# A minibinder for an Actinomycetes ABM domain protein

The target is an ABM domain-containing protein from Actinomycetes: MAYVTLMEFGVDFDTHLKIGETVGDAPVAGLIVHAAGPSEHGVHSLDVWETKEDSTRFFTERMLPALRQLGIEGGPPVNFQEFDLPLVLRG

The starting design is an 86-residue minibinder: MESAKEILQKAKEGEFSEKEVADGVSFMMKYLAENKSGYSAENTLQFIKDNKSDPELVKKALIFLAQSGLGDKETWKEAKKILDEN

Folding the sequences together gives this model.
């Protein structure tokens, strides 16, 4: 069973990269796949997680602090979708 | 039935299960995104004010405050004030 999030933020792709730098290089526990790119409204990302708990822990412990450090946590998230998926095939 | 006071104390002390924490955090992430609101203490407090008659919704928001680092001393004081005034 995997937990998947689809997120879209109203930031440009250069800002997304800066967020990643601010989050840092420490391993992200439970993260299987992260993919992101420019979208119509900013940046969208696909994240596949071992557990929902891993995803929400990363968001609160690392993502939100990075957003606050950059002064953008007050900007609106555009979209958030979540799924529990029982089938995961790794290439 | 848990009172608002008990829920607030448990949230401040981190006494909810991992599942309750994940559910509360993800719920608030989704709610704030759907309402085009930033992830801020002010928006979370407004959610509590709007939903204070529903203990399960209050619980999710208090968990979010506790886990997100948004719960500074003044924020917890305001949350308590909101919940006590009912």
């Amino acid at each position: 069973m995997a937990y998947v999030t689809l997120m879209e933020f109203g930031v440009d792709f250069d800002t997304h990269l800066k967020i990643g730098e601010t989050v840092g290089d420490a391993p992200v526990a439970g993260l299987i796949v992260h993919a992101a790119g420019p979208s119509e409204h900013g940046v969208h990302s696909l994240d596949v997680w071992e557990t929902k708990e891993d995803s929400t822990r990363f968001f609160t412990e690392r993502m939100l602090p990075a957003l606050r450090q950059l002064g953008i946590e007050g900007g609106p998230p555009v979209n958030f979708q979540e799924f529990d998926l029982p089938l995961v095939l790794r290439g | 039935m848990e009172s608002a006071k008990e829920i607030l104390q448990k949230a401040k002390e981190g006494e909810f299960s991992e599942k309750e924490v994940a559910d509360g955090v993800s719920f608030m992430m989704k709610y704030l995104a759907e309402n085009k609101s930033g992830y801020s203490a002010e928006n979370t407090l407004q959610f509590i004010k709007d939903n204070k008659s529903d203990p399960e919704l209050v619980k999710k928001a208090l968990i979010f405050l506790a886990q997100s680092g948004l719960g500074d001393k003044e924020t917890w004081k305001e949350a308590k004030k909101i919940l006590d005034e009912n």

The site on the target combines a helical stretch from Lys52 to Arg68, a loop from Glu73 to Pro77, and strand residues including Met7, Phe80 and Glu82. The binder faces it with helix 2, the following loop and helix 4. Each step makes substitutions in the current lead, initially the starting design. Every structure and effect on binding here is a computational prediction, not a measurement.

## The binder's loops and helix 2

True or false: Gly38Ala+Leu70Ile is predicted to cost the binder some binding.

True, predicted binding falls. Ala38 rests on target Gly74, which glycine only skimmed, and position 70 still just grazes target Arg68. However, binder Lys36 and Tyr39 lose hydrogen bonds to the target backbone, and binder Phe64 leaves target Leu64. The loop may need glycine's flexibility.

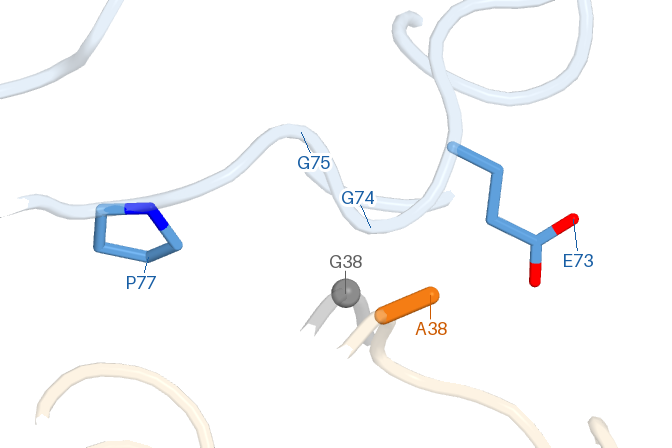
Gly38Ala beside target Glu73, Gly74, Gly75 and Pro77, with the old side chain gray, the new one orange and target residues blue. Each close-up shows one of several predicted models, with close polar atoms joined by dashes; the text goes by what most predictions agree on, which may be fewer bonds.

Is Glu18Tyr+Ser26His predicted to enhance affinity, reduce it or be neutral?

It sharply reduces predicted affinity, and the binder cannot be placed reliably. Glu18 lay near target Glu53 and Arg57, while Ser26 hydrogen-bonded to target Lys52. Losing the acid or crowding the serine's space could each be responsible.

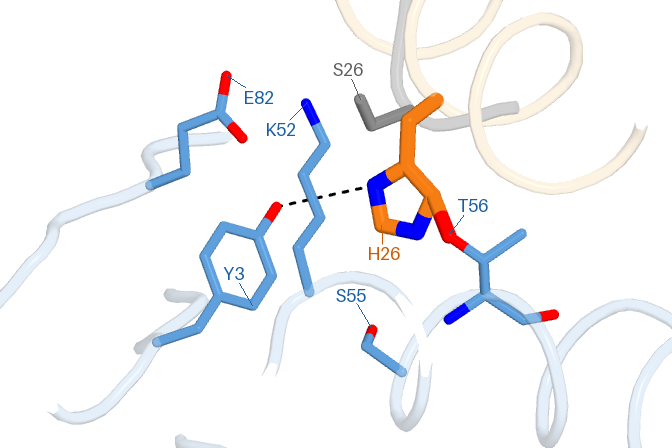
Ser26His with target Tyr3, Lys52, Ser55, Thr56 and Glu82.

True or false: with Met29Ala+Leu32Trp, the binder is expected to bind less well than the current lead.

True, it is expected to bind less well. Met29 packed against target Met7, Phe59 and Phe80, whereas alanine only brushes target Pro77. Trp32, like leucine, hardly engages. Binder Lys30 gains a salt bridge to target Glu82, but this probably cannot offset the emptied hydrophobic patch.

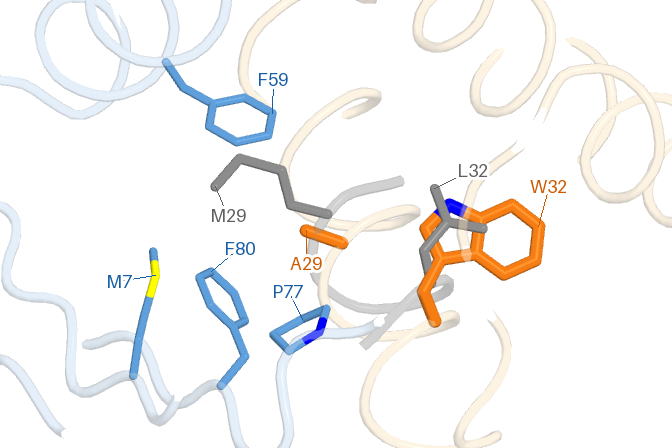
Met29Ala+Leu32Trp with target Met7, Phe59, Pro77 and Phe80.

True or false: Lys19Ser+Ala33Tyr would weaken modelled binding.

True, and severely, leaving no dependable complex. Lys19 was marginal beside target Glu53, but Ala33 sat against target Pro77 and Asn79, where a tyrosine ring may not fit.

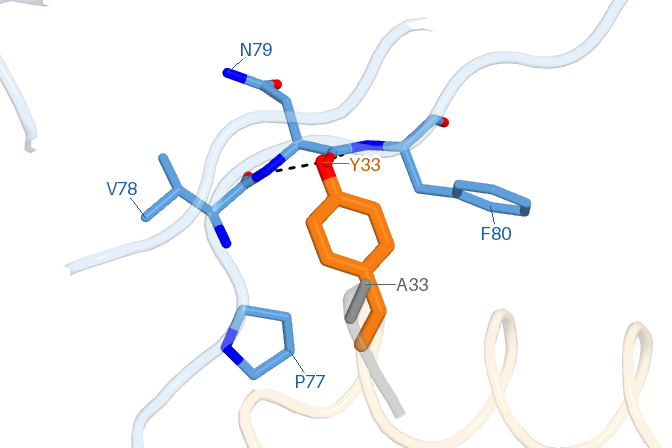
Ala33Tyr with target Pro77, Val78, Asn79 and Phe80.

## Helix 4 and the flanks of the site

How would you classify the predicted effect of Gln67Leu+Gly69Asp on affinity?

It is affinity-reducing in the model. Leu67 keeps glutamine's packing on target Thr60, and Asp69 turns a faint contact with target Arg68 into a salt bridge and a backbone hydrogen bond. Yet binder Tyr39 and Phe64 both lose target Leu64, suggesting that this hydrophobic packing outweighs the new charge pair.

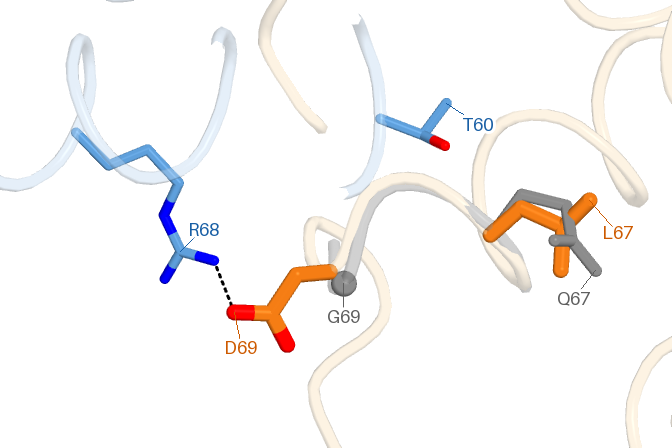
Gln67Leu+Gly69Asp with target Thr60 and Arg68.

True or false: with Ser26Lys+Ala33Glu+Tyr39Trp+Gly69Gln, predicted binding falls short of the current lead's.

True, it falls far short, with no trustworthy binding arrangement. All these side chains grow, including Tyr39, which fitted against target Phe59, Leu64 and Pro77. Crowding is plausible, but no single substitution can be blamed.

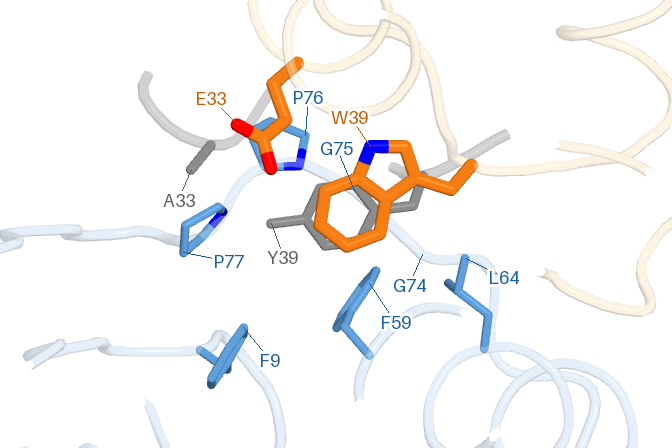
Tyr39Trp+Ala33Glu with target Phe9, Phe59, Leu64 and Gly74 through Pro77.

True or false: Glu18Tyr+Met29Thr is expected to sacrifice some binding.

True, the expected loss is large and the binder's position becomes uncertain. The acid near target Arg57 disappears again, and short, branched threonine probably cannot follow methionine to target Phe59 and Phe80.

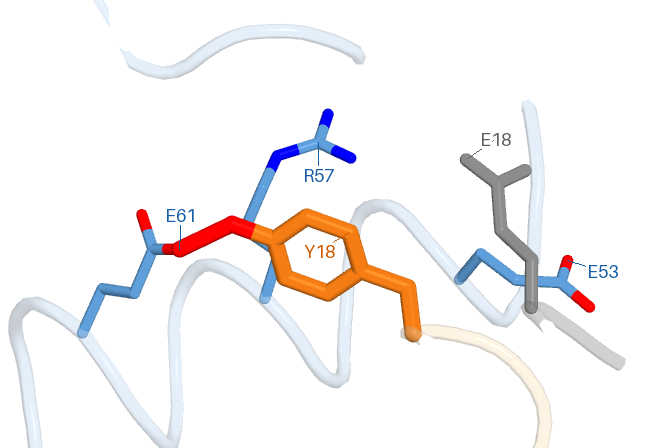
Glu18Tyr with target Glu53, Arg57 and Glu61.

Would Glu18Arg+Gln67Val raise, lower or preserve computed affinity?

It lowers computed affinity greatly, and no convincing complex forms. Arg18 would put a positive charge near target Arg57, inviting repulsion, while valine replaces the glutamine that lay on target Thr60.

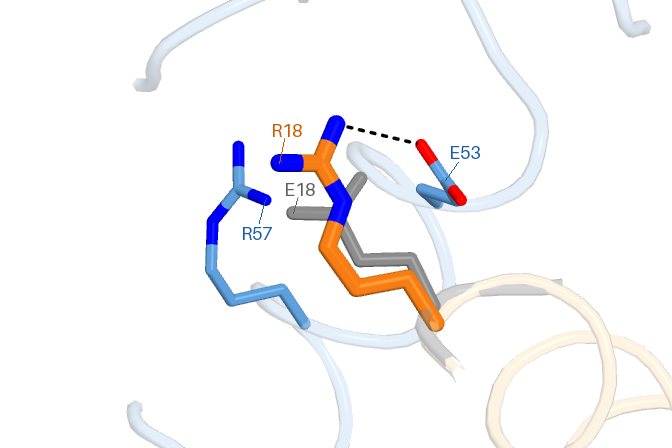
Glu18Arg with target Glu53 and Arg57.

True or false: with Leu32Phe+Gln67Ala, the binder is modelled as binding less well than the current lead.

False, modelled binding improves, and this becomes the current lead. Phe32 packs on target Pro77, which leucine scarcely reached, while Ala67 largely withdraws from target Thr60. Binder Val25 gains target Phe59 and binder Lys30 pairs with target Glu82, although binder Lys36 and Tyr39 lose their earlier hydrogen bonds. Aromatic rings suit proline, but the gain belongs to the pair.

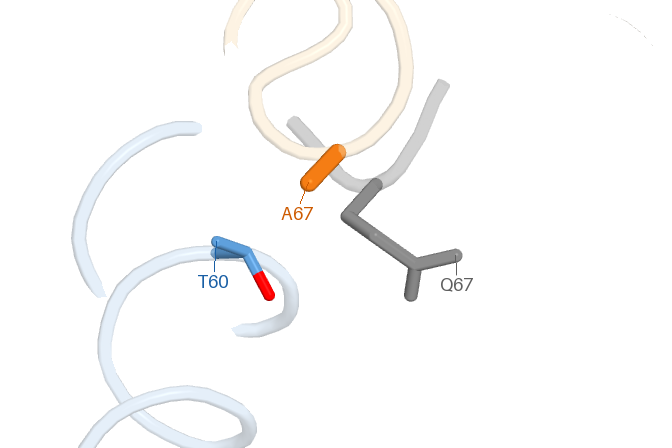
Gln67Ala with target Thr60.

## Around the target's loop

True or false: Val25Ile+Tyr39Phe is predicted to give up some binding.

True, predicted binding drops. Ile25 keeps target Phe59 but loses valine's contacts with target Thr56 and Thr60. Phe39 still meets target Leu64 and Gly74, but lacks the hydrogen bonds that the current lead's tyrosine makes to the Gly74 backbone. The hydroxyl may help seat this loop.

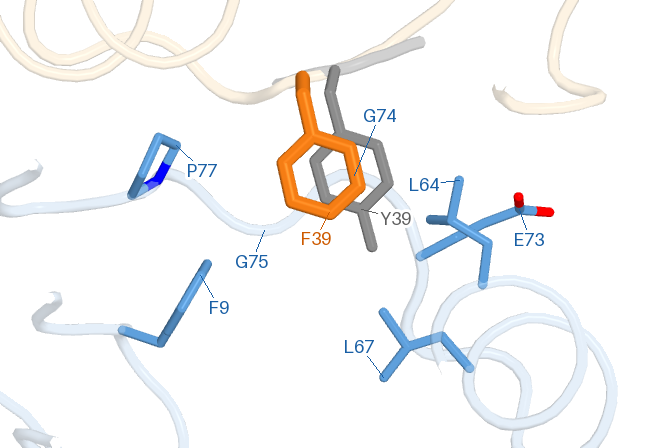
Tyr39Phe with target Phe9, Leu64, Leu67, Glu73, Gly74, Gly75 and Pro77.

Is Gly38Ser+Ser68Tyr expected to be affinity-enhancing, affinity-reducing or neutral?

It is expected to reduce affinity. Ser38 remains peripheral. Tyr68 keeps serine's backbone hydrogen bond to target Arg68 and adds packing on target Phe59 and Leu64. Meanwhile, binder Val25 and Gln-sized Met29 lose target Phe59, and binder Phe32 loses target Pro77, so the new ring may be displacing helix 2.

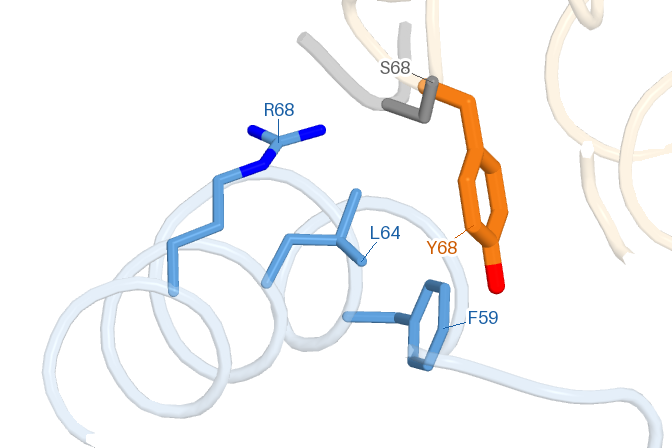
Ser68Tyr with target Phe59, Leu64 and Arg68.

True or false: with Ser37Ile+Ala67Val, predicted binding no longer matches the current lead's.

False, it is predicted to bind about as well, and the current lead stays. Ile37, like serine, only skirts target Pro76 and Pro77, and Val67 restores packing on target Thr60. Valine's tolerance here points to Glu18Arg as the likelier culprit in the earlier Glu18Arg+Gln67Val step.

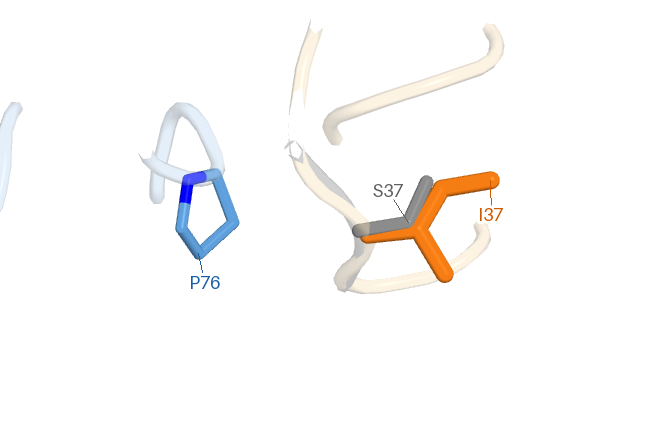
Ser37Ile with target Pro76.

## Along the face of helix 2

True or false: Val25Ile+Ser26Lys would cost the binder some computed binding.

True, the computed loss is large. Ile25 keeps valine's partners this time. Lys26 trades serine's hydrogen bond to target Lys52 for one to target Ser55, and presses against target Tyr3, Lys52 and Thr56. Binder Met29 and Phe32 lose target Pro77. Extra bulk and positive charge beside target Lys52 probably suit this spot poorly.

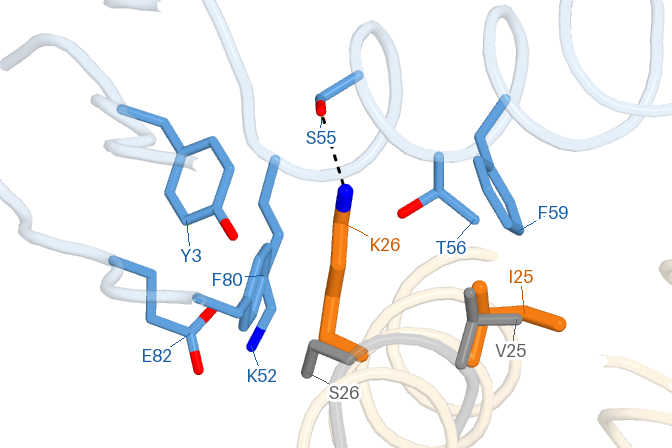
Ser26Lys+Val25Ile with target Tyr3, Lys52, Ser55, Thr56, Phe59, Phe80 and Glu82.

Does Glu18Arg+Ala22Leu enhance, reduce or maintain predicted affinity?

It strongly reduces predicted affinity, leaving the placement unresolved. In the current lead, Glu18 forms a salt bridge with target Arg57, which arginine cannot replace. Ala22 nestles against target Lys52, Glu53 and Thr56, probably with little room for leucine.

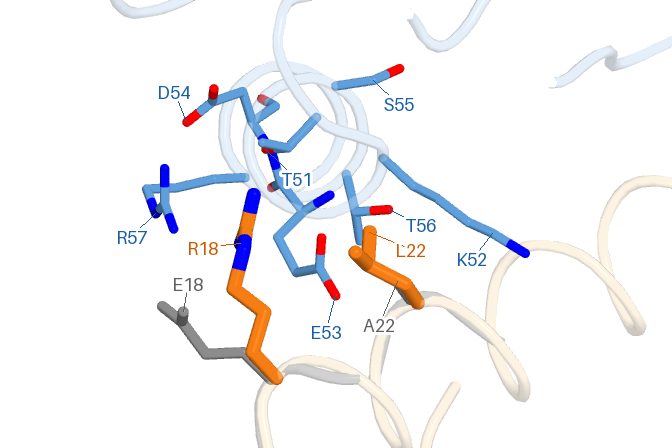
Glu18Arg+Ala22Leu, laid onto the earlier design's pose, with target Thr51 through Arg57.

True or false: with Met29Gln+Ser37Val, the binder is expected to bind less well than the current lead.

False, it is expected to bind far better and becomes the current lead. Gln29 retains target Phe59 and Phe80 but releases Pro77, while Val37 stays as marginal as serine. Binder Ala33 gains target Phe80, and binder Tyr39 gains target Phe59 and Leu67, although binder Phe32 loses target Pro77. Glutamine preserves methionine's reach, but the contacts do not clearly explain so large a gain.

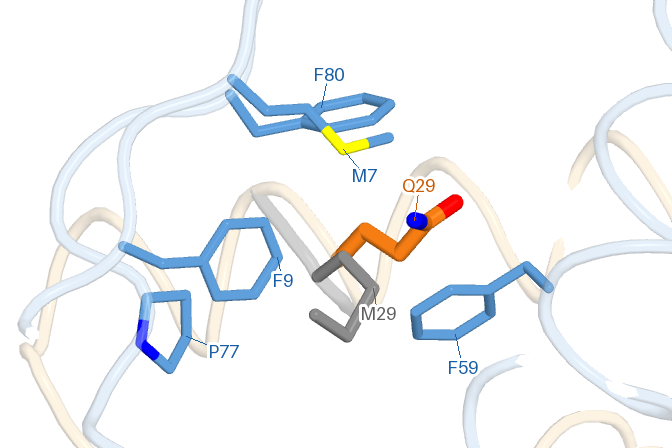
Met29Gln with target Met7, Phe9, Phe59, Pro77 and Phe80.

True or false: Gln29Arg+Phe64Tyr is predicted to erode binding.

False, predicted binding holds about level, and the current lead stays. Arg29 packs on target Phe59 and Phe80 as glutamine did, while the ring at binder position 64 shifts from target Phe59 to Leu64. Length seems to matter more than charge at position 29.

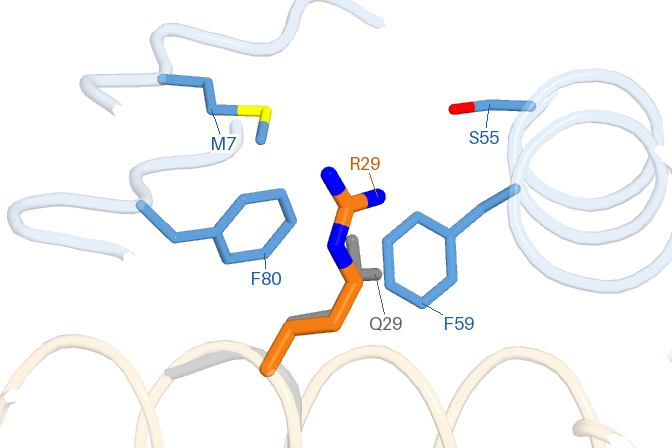
Gln29Arg with target Met7, Ser55, Phe59 and Phe80.

How would you classify Val21Lys+Lys30Arg+Glu34Gln+Asp72Thr for modelled affinity?

It enhances modelled affinity and becomes the current lead. Arg30 keeps lysine's salt bridge to target Glu82 but leaves target Phe80. Position 21 only grazes target Thr56, and positions 34 and 72 make no lasting contact before or after. The contacts leave this gain unexplained.

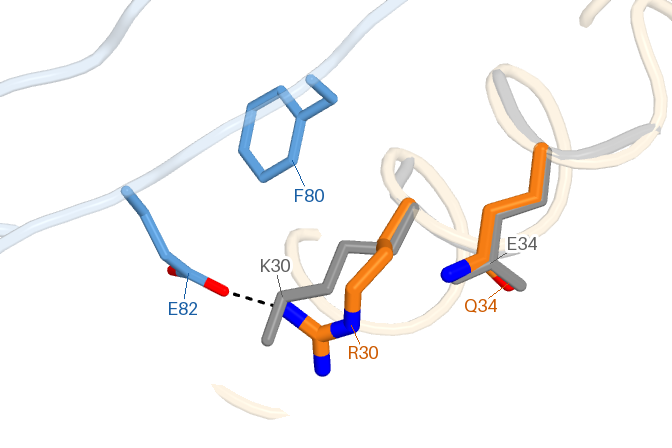
Lys30Arg+Glu34Gln with target Phe80 and Glu82.

## What this target wants

The best design carries Val21Lys, Met29Gln, Lys30Arg, Leu32Phe, Glu34Gln, Ser37Val, Gln67Ala and Asp72Thr. It is predicted to bind far better than the starting design, with a confidently modelled interface.

Its sequence is: MESAKEILQKAKEGEFSEKEKADGVSFMQRYFAQNKVGYSAENTLQFIKDNKSDPELVKKALIFLAASGLGTKETWKEAKKILDEN

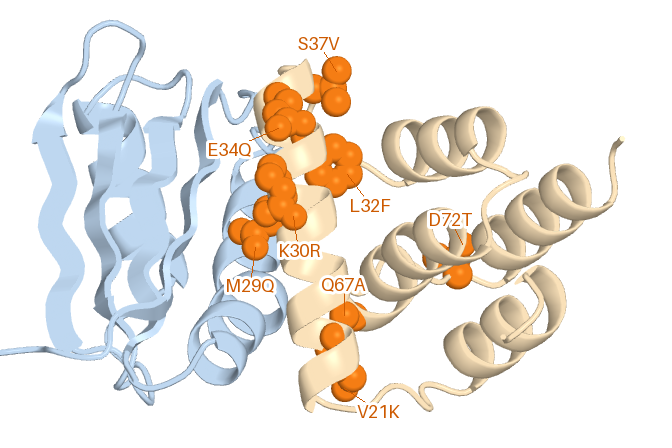
The whole final complex, with the target pale blue, the binder pale orange and side chains that differ from the start as orange spheres.

Because substitutions came in groups, individual preferences are inferences. The predictions favor covering the target's hydrophobic center with binder Val25, a long side chain such as glutamine at 29, Tyr39 and an aromatic ring at 64. Together these reach target Phe59, Leu64 and Phe80. Around them, the predictions favor complementary charges: binder Glu18 for target Arg57, binder Asp23 for target Lys52, and a basic residue at binder position 30 for target Glu82.

The binder's close-fitting positions appear best kept small, as Ala22, Ser26, Ala33, Gly38 and Ser68, while 37 and 67 tolerate more variety. The predictions argue against shortening position 29, removing the acid at 18, or adding contacts near helix 4 at the expense of packing on target Phe59 and Leu64.